The target is small ribosomal subunit protein eS24.

Target sequence: MEISIISRKENPLLEREEITFIVDHNSQGTPSIEEVRNKLAAILAADIQKLYIKNIKSEYGMTRSKGTARLYKTVERAKQVEQKHTIMRNLGEKVVKEKKKEGPAKPAKPAKPKTK

Starting minibinder: GHHYSDEEYDKIDDIRDYLLEMMEFLKMILREIAKKYGKNSSIYKYYYRIFRKIYNIEERILKRLDQ

This is the structural model for those sequences.
């Protein structure tokens, strides 16, 4: 299995990188999320705790797959932004039953209007 | 639950990403409006109301994904 990076784009609003890649797996079928995540983290020289594979989709029968991944600035940001389903797939169902931060922080609520 | 296929999750996640990006952008706008006009200004309340609508949509999507 060999991984090639197609693109790496920063997303400063979500504090992550958007990564598109190709996996050449020589007719062995689509590789697991775990296998790809491990290799991709090594290629990116990144903390695997901040890297999440979103999808891997086969191309050209069974010899190549195209995938996307997100590399977050922090683990905390990943827990706020990344979809729970994606987190569970990447951590191999070892996600402990803990409360996760959901969605972006809300801005300050406006002051109540004064009657004119 | 796992009520959606991987393809469905990808499509829903794309929509969610767009909403999240819009919310982060609106937070930046609201911060600047607060500095210039104050949090009790009509313009701040206008943009805050837009943010809340998007937040509520994203919250409903998140709730469905977590079921």
């Amino acid at each position: 299995m060999e991984i090639s990076i197609i693109s790496r784009k920063e997303n400063p609003l979500l504090e992550r990188e958007e990564i598109t890649f190709i996996v050449d797996h020589n007719s062995q079928g689509t590789p697991s999320i775990e296998e790809v995540r491990n290799k991709l983290a090594a290629i990116l020289a990144a903390d695997i705790q901040k890297l999440y594979i979103k999808n891997i989709k086969s191309e050209y029968g069974m010899t190549r797959s195209k995938g996307t991944a997100r590399l977050y600035k922090t683990v905390e940001r990943a827990k706020q932004v990344e979809q729970k389903h994606t987190i569970m797939r990447n951590l191999g169902e070892k996600v402990v039953k803990e409360k996760k931060k959901e969605g972006p922080a809300k801005p300050a609520k406006p002051a109540k209007p004064k009657t004119k | 639950g796992h009520h959606y296929s991987d393809e469905e999750y990808d499509k829903i996640d794309d929509i969610r990403d767009y909403l999240l990006e819009m919310m982060e952008f609106l937070k930046m706008i609201l911060r600047e409006i607060a500095k210039k006009y104050g949090k009790n200004s009509s313009i701040y309340k206008y943009y805050y109301r837009i943010f809340r609508k998007i937040y509520n949509i994203e919250e409903r999507i998140l709730k469905r994904l977590d079921q």

All structures here are generated by a model, and their effects on binding are predicted, not measured.

The first round makes the change Phe51Trp in the binder's second helix and is predicted to strengthen binding. Phenylalanine lies against Lys106 and Pro107 in the target's tail, whereas tryptophan, in a shifted pose, meets Gly103 and Pro104. Its broader ring plausibly suits the exposed backbone of glycine and the ring of proline. This design becomes the reference, on which further changes are made and judged.

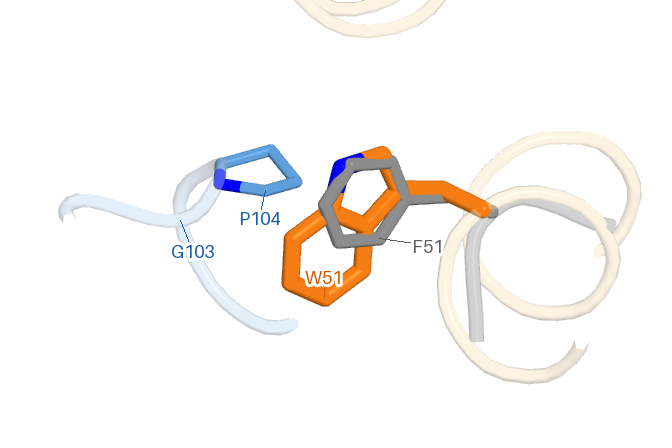
Phe51Trp beside target Gly103 and Pro104, with the old binder laid onto the new pose, the old side chain gray, the new one orange and the target residues blue. These views use one predicted model apiece and draw its polar contacts as dashes; the text follows the consensus of the predictions, so the two can differ.

Asp17Thr and Glu21Thr, in the first helix, are together predicted to be beneficial. Thr17 replaces salt bridges to target Arg16 and Arg70 with hydrogen bonds. Thr21 keeps a hydrogen bond to target Asn11 and rests on Leu13 instead of Leu14. It also removes a negative charge near target Glu18, which may relieve repulsion. Both threonines are kept.

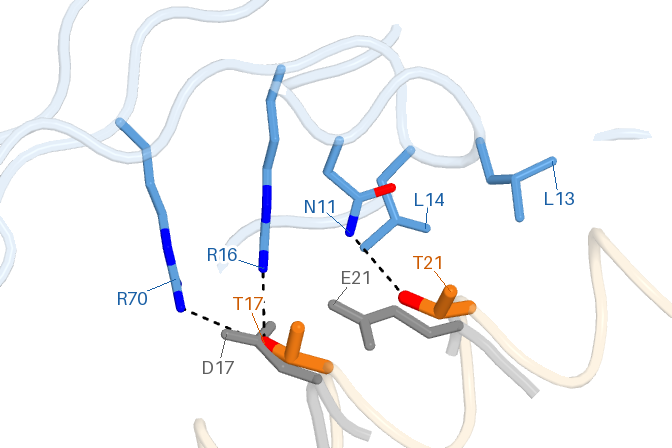
Glu21Thr and Asp17Thr with target Asn11, Leu13, Leu14, Arg16 and Arg70.

Round three combines Met28Phe, Leu65Asn and Asp66Gln, and is predicted to weaken binding. Phe28 finds no lasting partner. At the binder's C-terminus, packing against target Gln83 and Lys84 gives way to hydrogen bonds with Gln83 and Glu98, perhaps a poor exchange where water competes for polar groups. The reference stands.

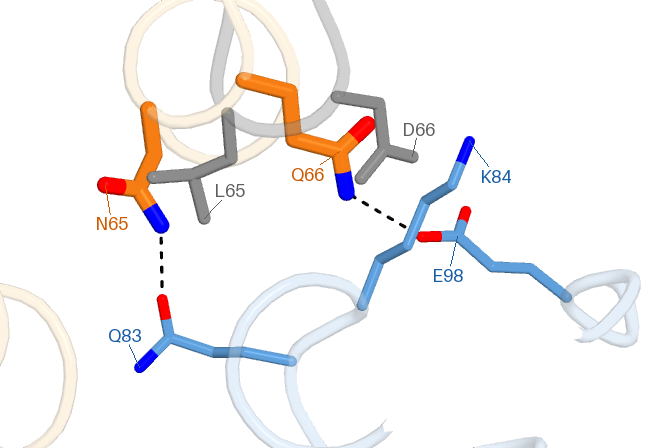
Asp66Gln and Leu65Asn with target Gln83, Lys84 and Glu98.

With Tyr9Arg, Thr17Tyr and Asn40Phe, binding is predicted to weaken greatly. Arg9 gives up tyrosine's backbone hydrogen bond with target Gln83 and its packing against His85. Tyr17 leaves the target's arginines for Asn11 and Leu14. In the binder's loop, Phe40 adds contact with target Pro110, but the losses apparently dominate, and the set is dropped.

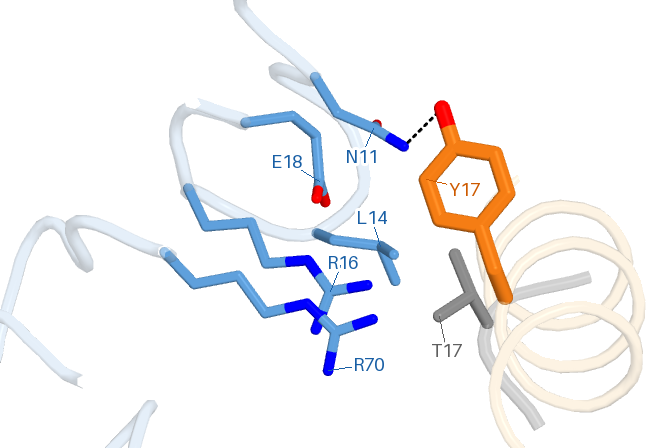
Thr17Tyr among target Asn11, Leu14, Arg16, Glu18 and Arg70.

Tyr9Gln, Asp13Asn and Trp51Val come next and are predicted to be strongly deleterious. The binder moves, Gln9 and Val51 have no consistent hold on the target, and Asn13 only grazes target Lys54 and Arg70, where aspartate forms salt bridges. With both helices affected, no single change can be blamed, and none is kept.

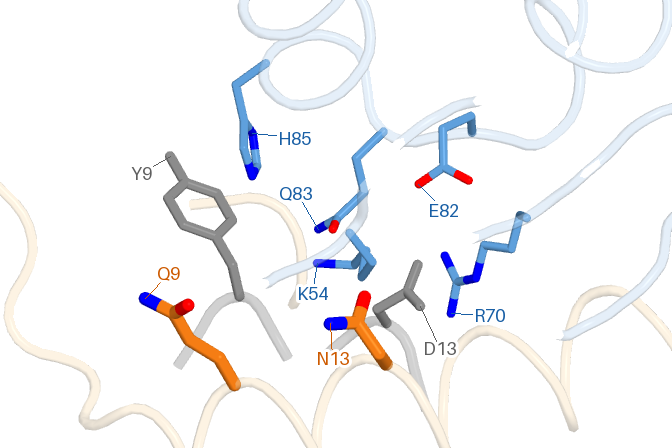
Asp13Asn and Tyr9Gln with target Lys54, Arg70, Glu82, Gln83 and His85.

Round six brings Asp6Glu, Leu26Tyr and Asn40Trp, which are predicted to strengthen binding. Glutamate, longer than aspartate by a methylene, turns a marginal approach into a hydrogen bond with target His85 and a salt bridge with Arg89. Trp40 covers target Pro110 as well as Ala108, while Tyr26 stays out of the interface. Either gain could contribute, and all three changes enter the reference.

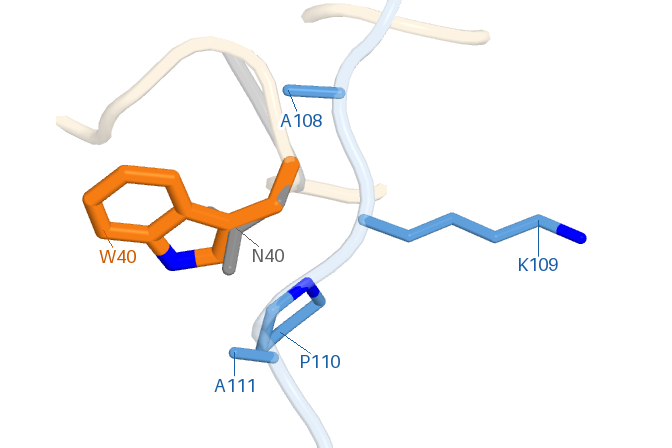
Asn40Trp beside target Ala108, Lys109, Pro110 and Ala111.

In the second helix, Tyr44Arg, Lys45Arg and Leu62Tyr are predicted to be deleterious. Arg44 preserves the hydrogen bond to the backbone of target Ala105 but loses the ring's packing against Ala105 and Pro107, suggesting that this nonpolar contact matters. Arg45 lies on target Pro107 just as lysine does, and Tyr62 remains peripheral. The reference is unchanged.

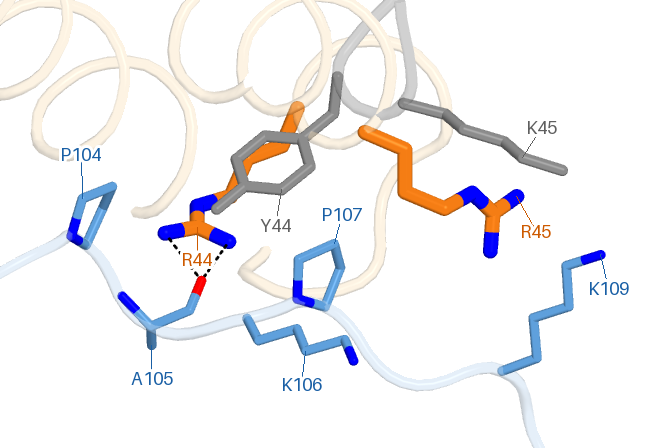
Tyr44Arg and Lys45Arg along target Pro104, Ala105, Lys106, Pro107 and Lys109.

Round eight, with Tyr9Glu, Arg16Lys and Trp51Leu, is predicted to weaken binding. Glu9 and Leu51 both disengage, and Lys16 bonds to target Gln83 in place of the Val81 backbone. As the pose shifts, binder Glu6 also loses target His85 and Arg89. Removing the aromatic rings is a plausible cause, and the changes are discarded.

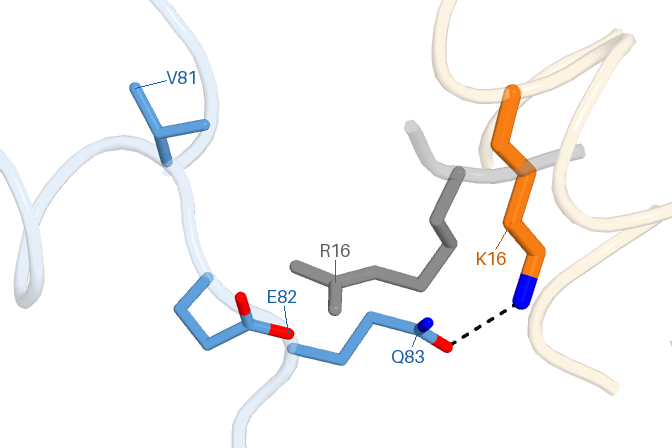
Arg16Lys beside target Val81, Glu82 and Gln83.

Arg16Pro alone is predicted to weaken binding sharply. The hydrogen bond to the backbone of target Val81 disappears, the binder shifts, and its Glu6 and Tyr9 lose polar contacts. Proline lacks the amide hydrogen that helical bonding needs, so it may also distort this stretch of the first helix. Arginine stays.

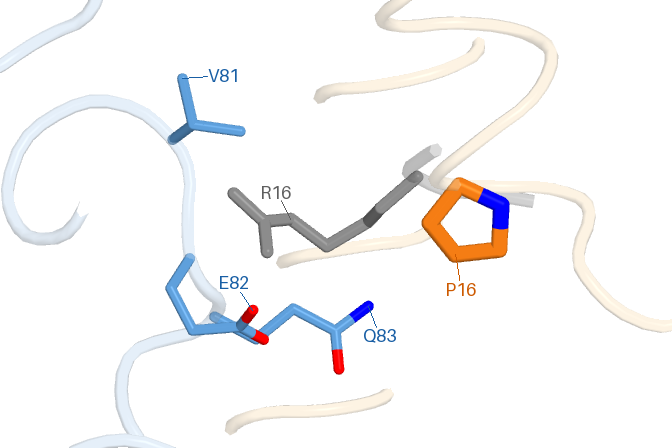
Arg16Pro beside target Val81, Glu82 and Gln83.

Round ten introduces Phe25Tyr, Arg52Met and Ile54Pro, a set predicted to be beneficial. Tyr25 only skims target Leu13, as phenylalanine does, and positions 52 and 54 have no regular partner before or after. The pose shifts, bringing binder Leu20 onto target Pro104 and binder Lys27 onto Pro107 while other contacts lapse. The contacts do not clearly explain the gain, which comes despite a proline in the second helix. All three are carried forward.

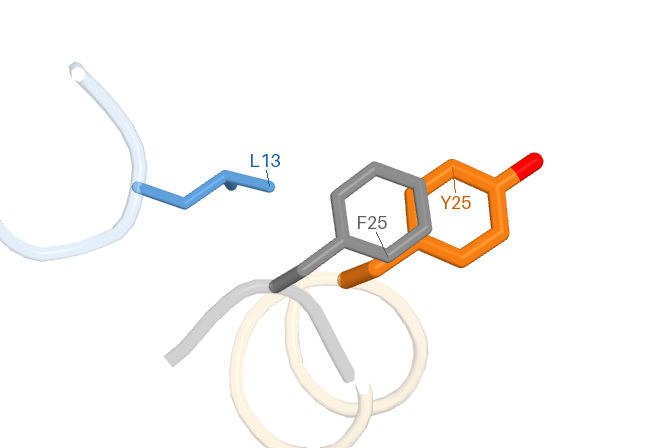
Phe25Tyr next to target Leu13.

Asp13Glu, Arg16Lys and Lys39Phe are predicted to be strongly deleterious. The variant cannot be placed reliably on the target, so its contacts are unknown. The changes put at risk Asp13's salt bridges to target Lys54 and Arg70, binder Arg16's bond to target Val81, and the loop's hold on the target's tail. The reference remains.

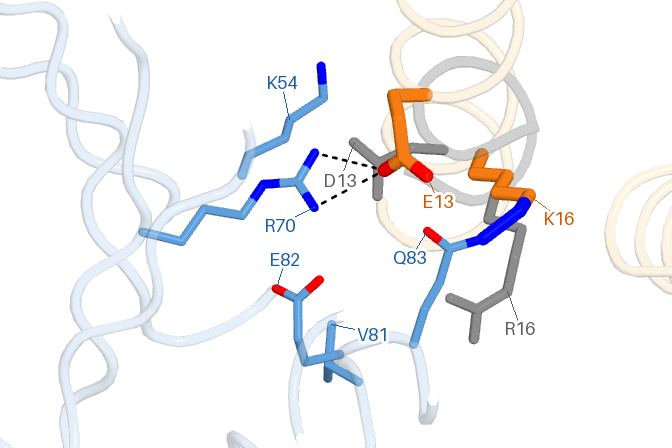
Asp13Glu and Arg16Lys with target Lys54, Arg70, Val81, Glu82 and Gln83.

In round twelve, Asp13Asn, Ile50Leu and Lys53Ile are predicted to strengthen binding. Aspartate pairs with target Lys54 and Arg70 but also sits near the negative Glu82. In an adjusted pose, neutral Asn13 hydrogen-bonds to target Arg70, Glu82 and Thr86, with a backbone bond to Gln83. An amide, both donor and acceptor, seems suited to this site of mixed charge. Leu50 and Ile53 lie outside the interface but may help indirectly, and Asn13's poor showing alongside Gln9 and Val51 in round five suggests that context matters. All three join the reference.

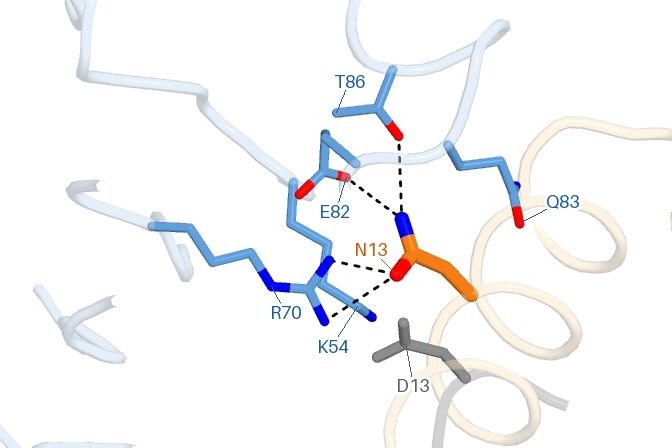
Asp13Asn among target Lys54, Arg70, Glu82, Gln83 and Thr86.

Trp51Met, made by itself, is predicted to weaken binding greatly. No dependable pose emerges. A flexible methionine probably cannot replace the broad, flat surface that tryptophan offers target Gly103 and Pro104, a reading consistent with the disengagement of valine and leucine here. Tryptophan is retained.

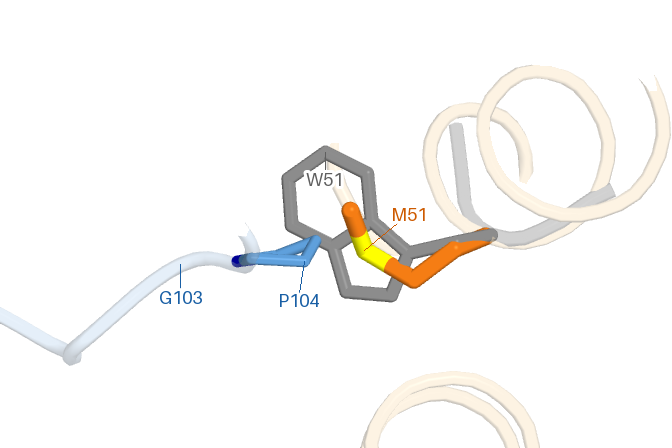
Trp51Met laid onto the earlier design's pose, beside target Gly103 and Pro104.

The pair Leu30Ile and Glu58Arg is predicted to be highly deleterious, and the binder's placement becomes uncertain. In the reference, Leu30 rests on target Pro104 and Glu58 pairs with target Lys101. Arginine could repel that lysine, while isoleucine's branch near the backbone could spoil the packing. Neither is adopted.

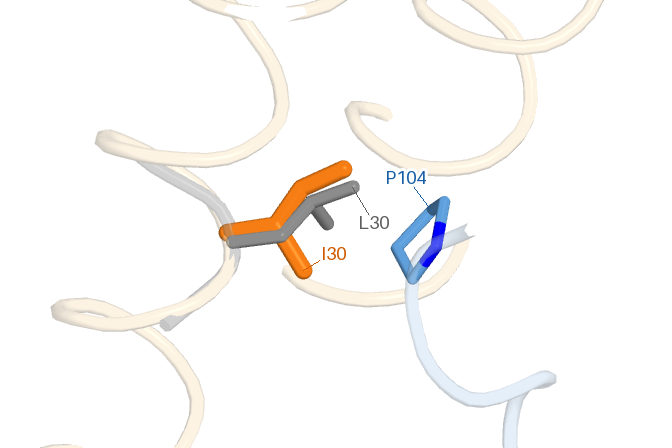
Leu30Ile laid onto the earlier design's pose, beside target Pro104.

Round fifteen tries Glu6Asp, Tyr9His and Asp66Glu, which are predicted to weaken binding severely. Without a trustworthy pose, only the old contacts offer clues. A shorter Asp6 may fall short of target Arg89, histidine may fit target Gln83 and His85 less well than tyrosine, and Glu66 may alter the salt bridge to target Lys84. The reference holds.

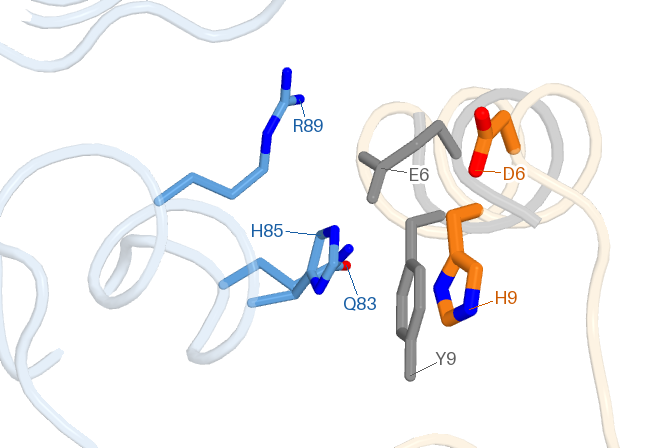
Glu6Asp and Tyr9His on the earlier design's pose, with target Gln83, His85 and Arg89.

Tyr9Gln, Asp14Ile and Leu20Ile are predicted to be strongly deleterious and leave the complex poorly defined. They remove the ring against target His85 and a charge paired with Lys54, and reshape the side chain that meets target Leu14 and Lys101. Any of these could be responsible, and all are set aside.

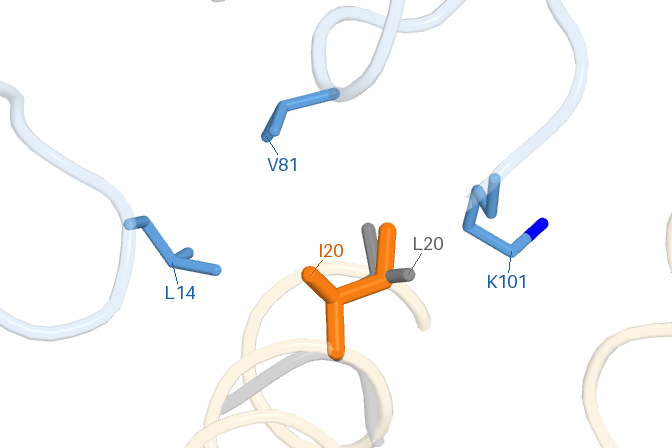
Leu20Ile on the earlier design's pose, with target Leu14, Val81 and Lys101.

With Leu20Glu and Leu62Lys, binding is predicted to weaken greatly. The new arrangement is unresolved, but in the old one Glu20 would press a charge against the target's nonpolar Leu14, and Lys62 might repel target Lys101. Both leucines stay.

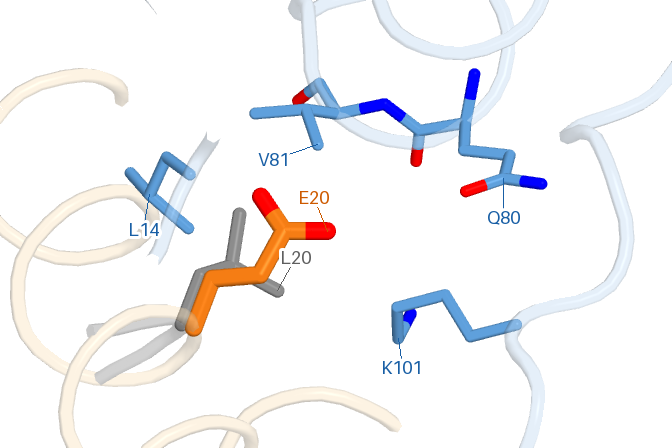
Leu20Glu on the earlier design's pose, with target Leu14, Gln80, Val81 and Lys101.

Round eighteen combines Glu6Lys, Thr21Val and Tyr25Gln and is predicted to be highly deleterious, with no reliable placement. Lys6 reverses the charge facing target Arg89, and Val21 lacks threonine's hydroxyl for bonding to target Asn11. These seem likelier causes than the loss of Tyr25's faint contact with target Leu13. None is carried forward.

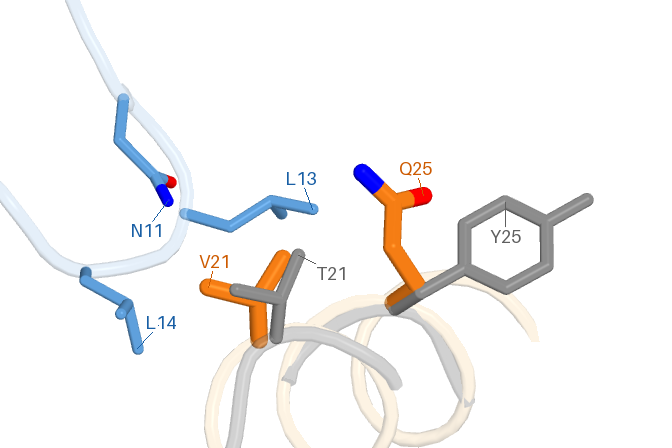
Thr21Val and Tyr25Gln on the earlier design's pose, with target Asn11, Leu13 and Leu14.

The best design is the reference from round twelve, which has a confidently modelled interface and is predicted to bind far better than the start. It carries Asp6Glu, Asp13Asn, Asp17Thr, Glu21Thr, Phe25Tyr, Leu26Tyr, Asn40Trp, Ile50Leu, Phe51Trp, Arg52Met, Lys53Ile and Ile54Pro.

Final sequence: GHHYSEEEYDKINDIRTYLLTMMEYYKMILREIAKKYGKWSSIYKYYYRLWMIPYNIEERILKRLDQ

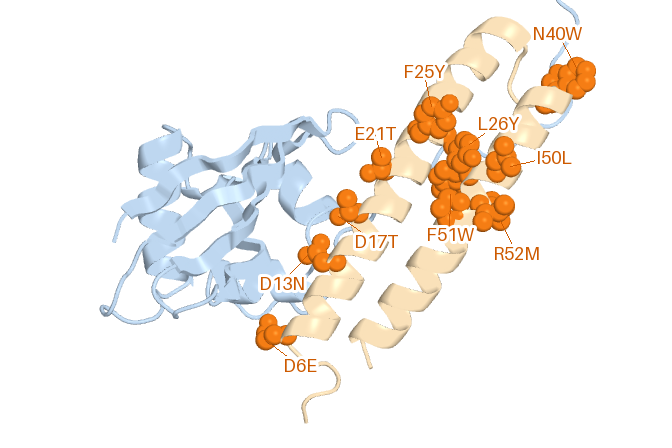
The whole final complex, with the target pale blue, the binder pale orange and side chains that differ from the start as orange spheres.

Against the target's folded body, the predictions favor a largely polar first helix. Acidic residues at binder positions 6, 10, 14 and 24 pair with target Arg89, Lys57, Lys54 and Arg77. Where the target mixes charges, compact neutral hydrogen bonders are favored, namely Asn13, Thr17 and Thr21. Binder Tyr9 and Leu20 supply packing against target His85 and Leu14.

Along the target's proline-rich tail, the predictions favor aromatic side chains. Binder Trp51 has the clearest support, from changes made in isolation, and is accompanied by Trp40, Tyr44 and Tyr48, with Leu30 on target Pro104 and Glu58 opposite target Lys101. They disfavor smaller side chains at binder position 51 and proline at 16. On the less direct evidence of combined changes, they also disfavor replacing Tyr9 or Tyr44, placing a charge at 20, and reversing the charge at 6 or 58.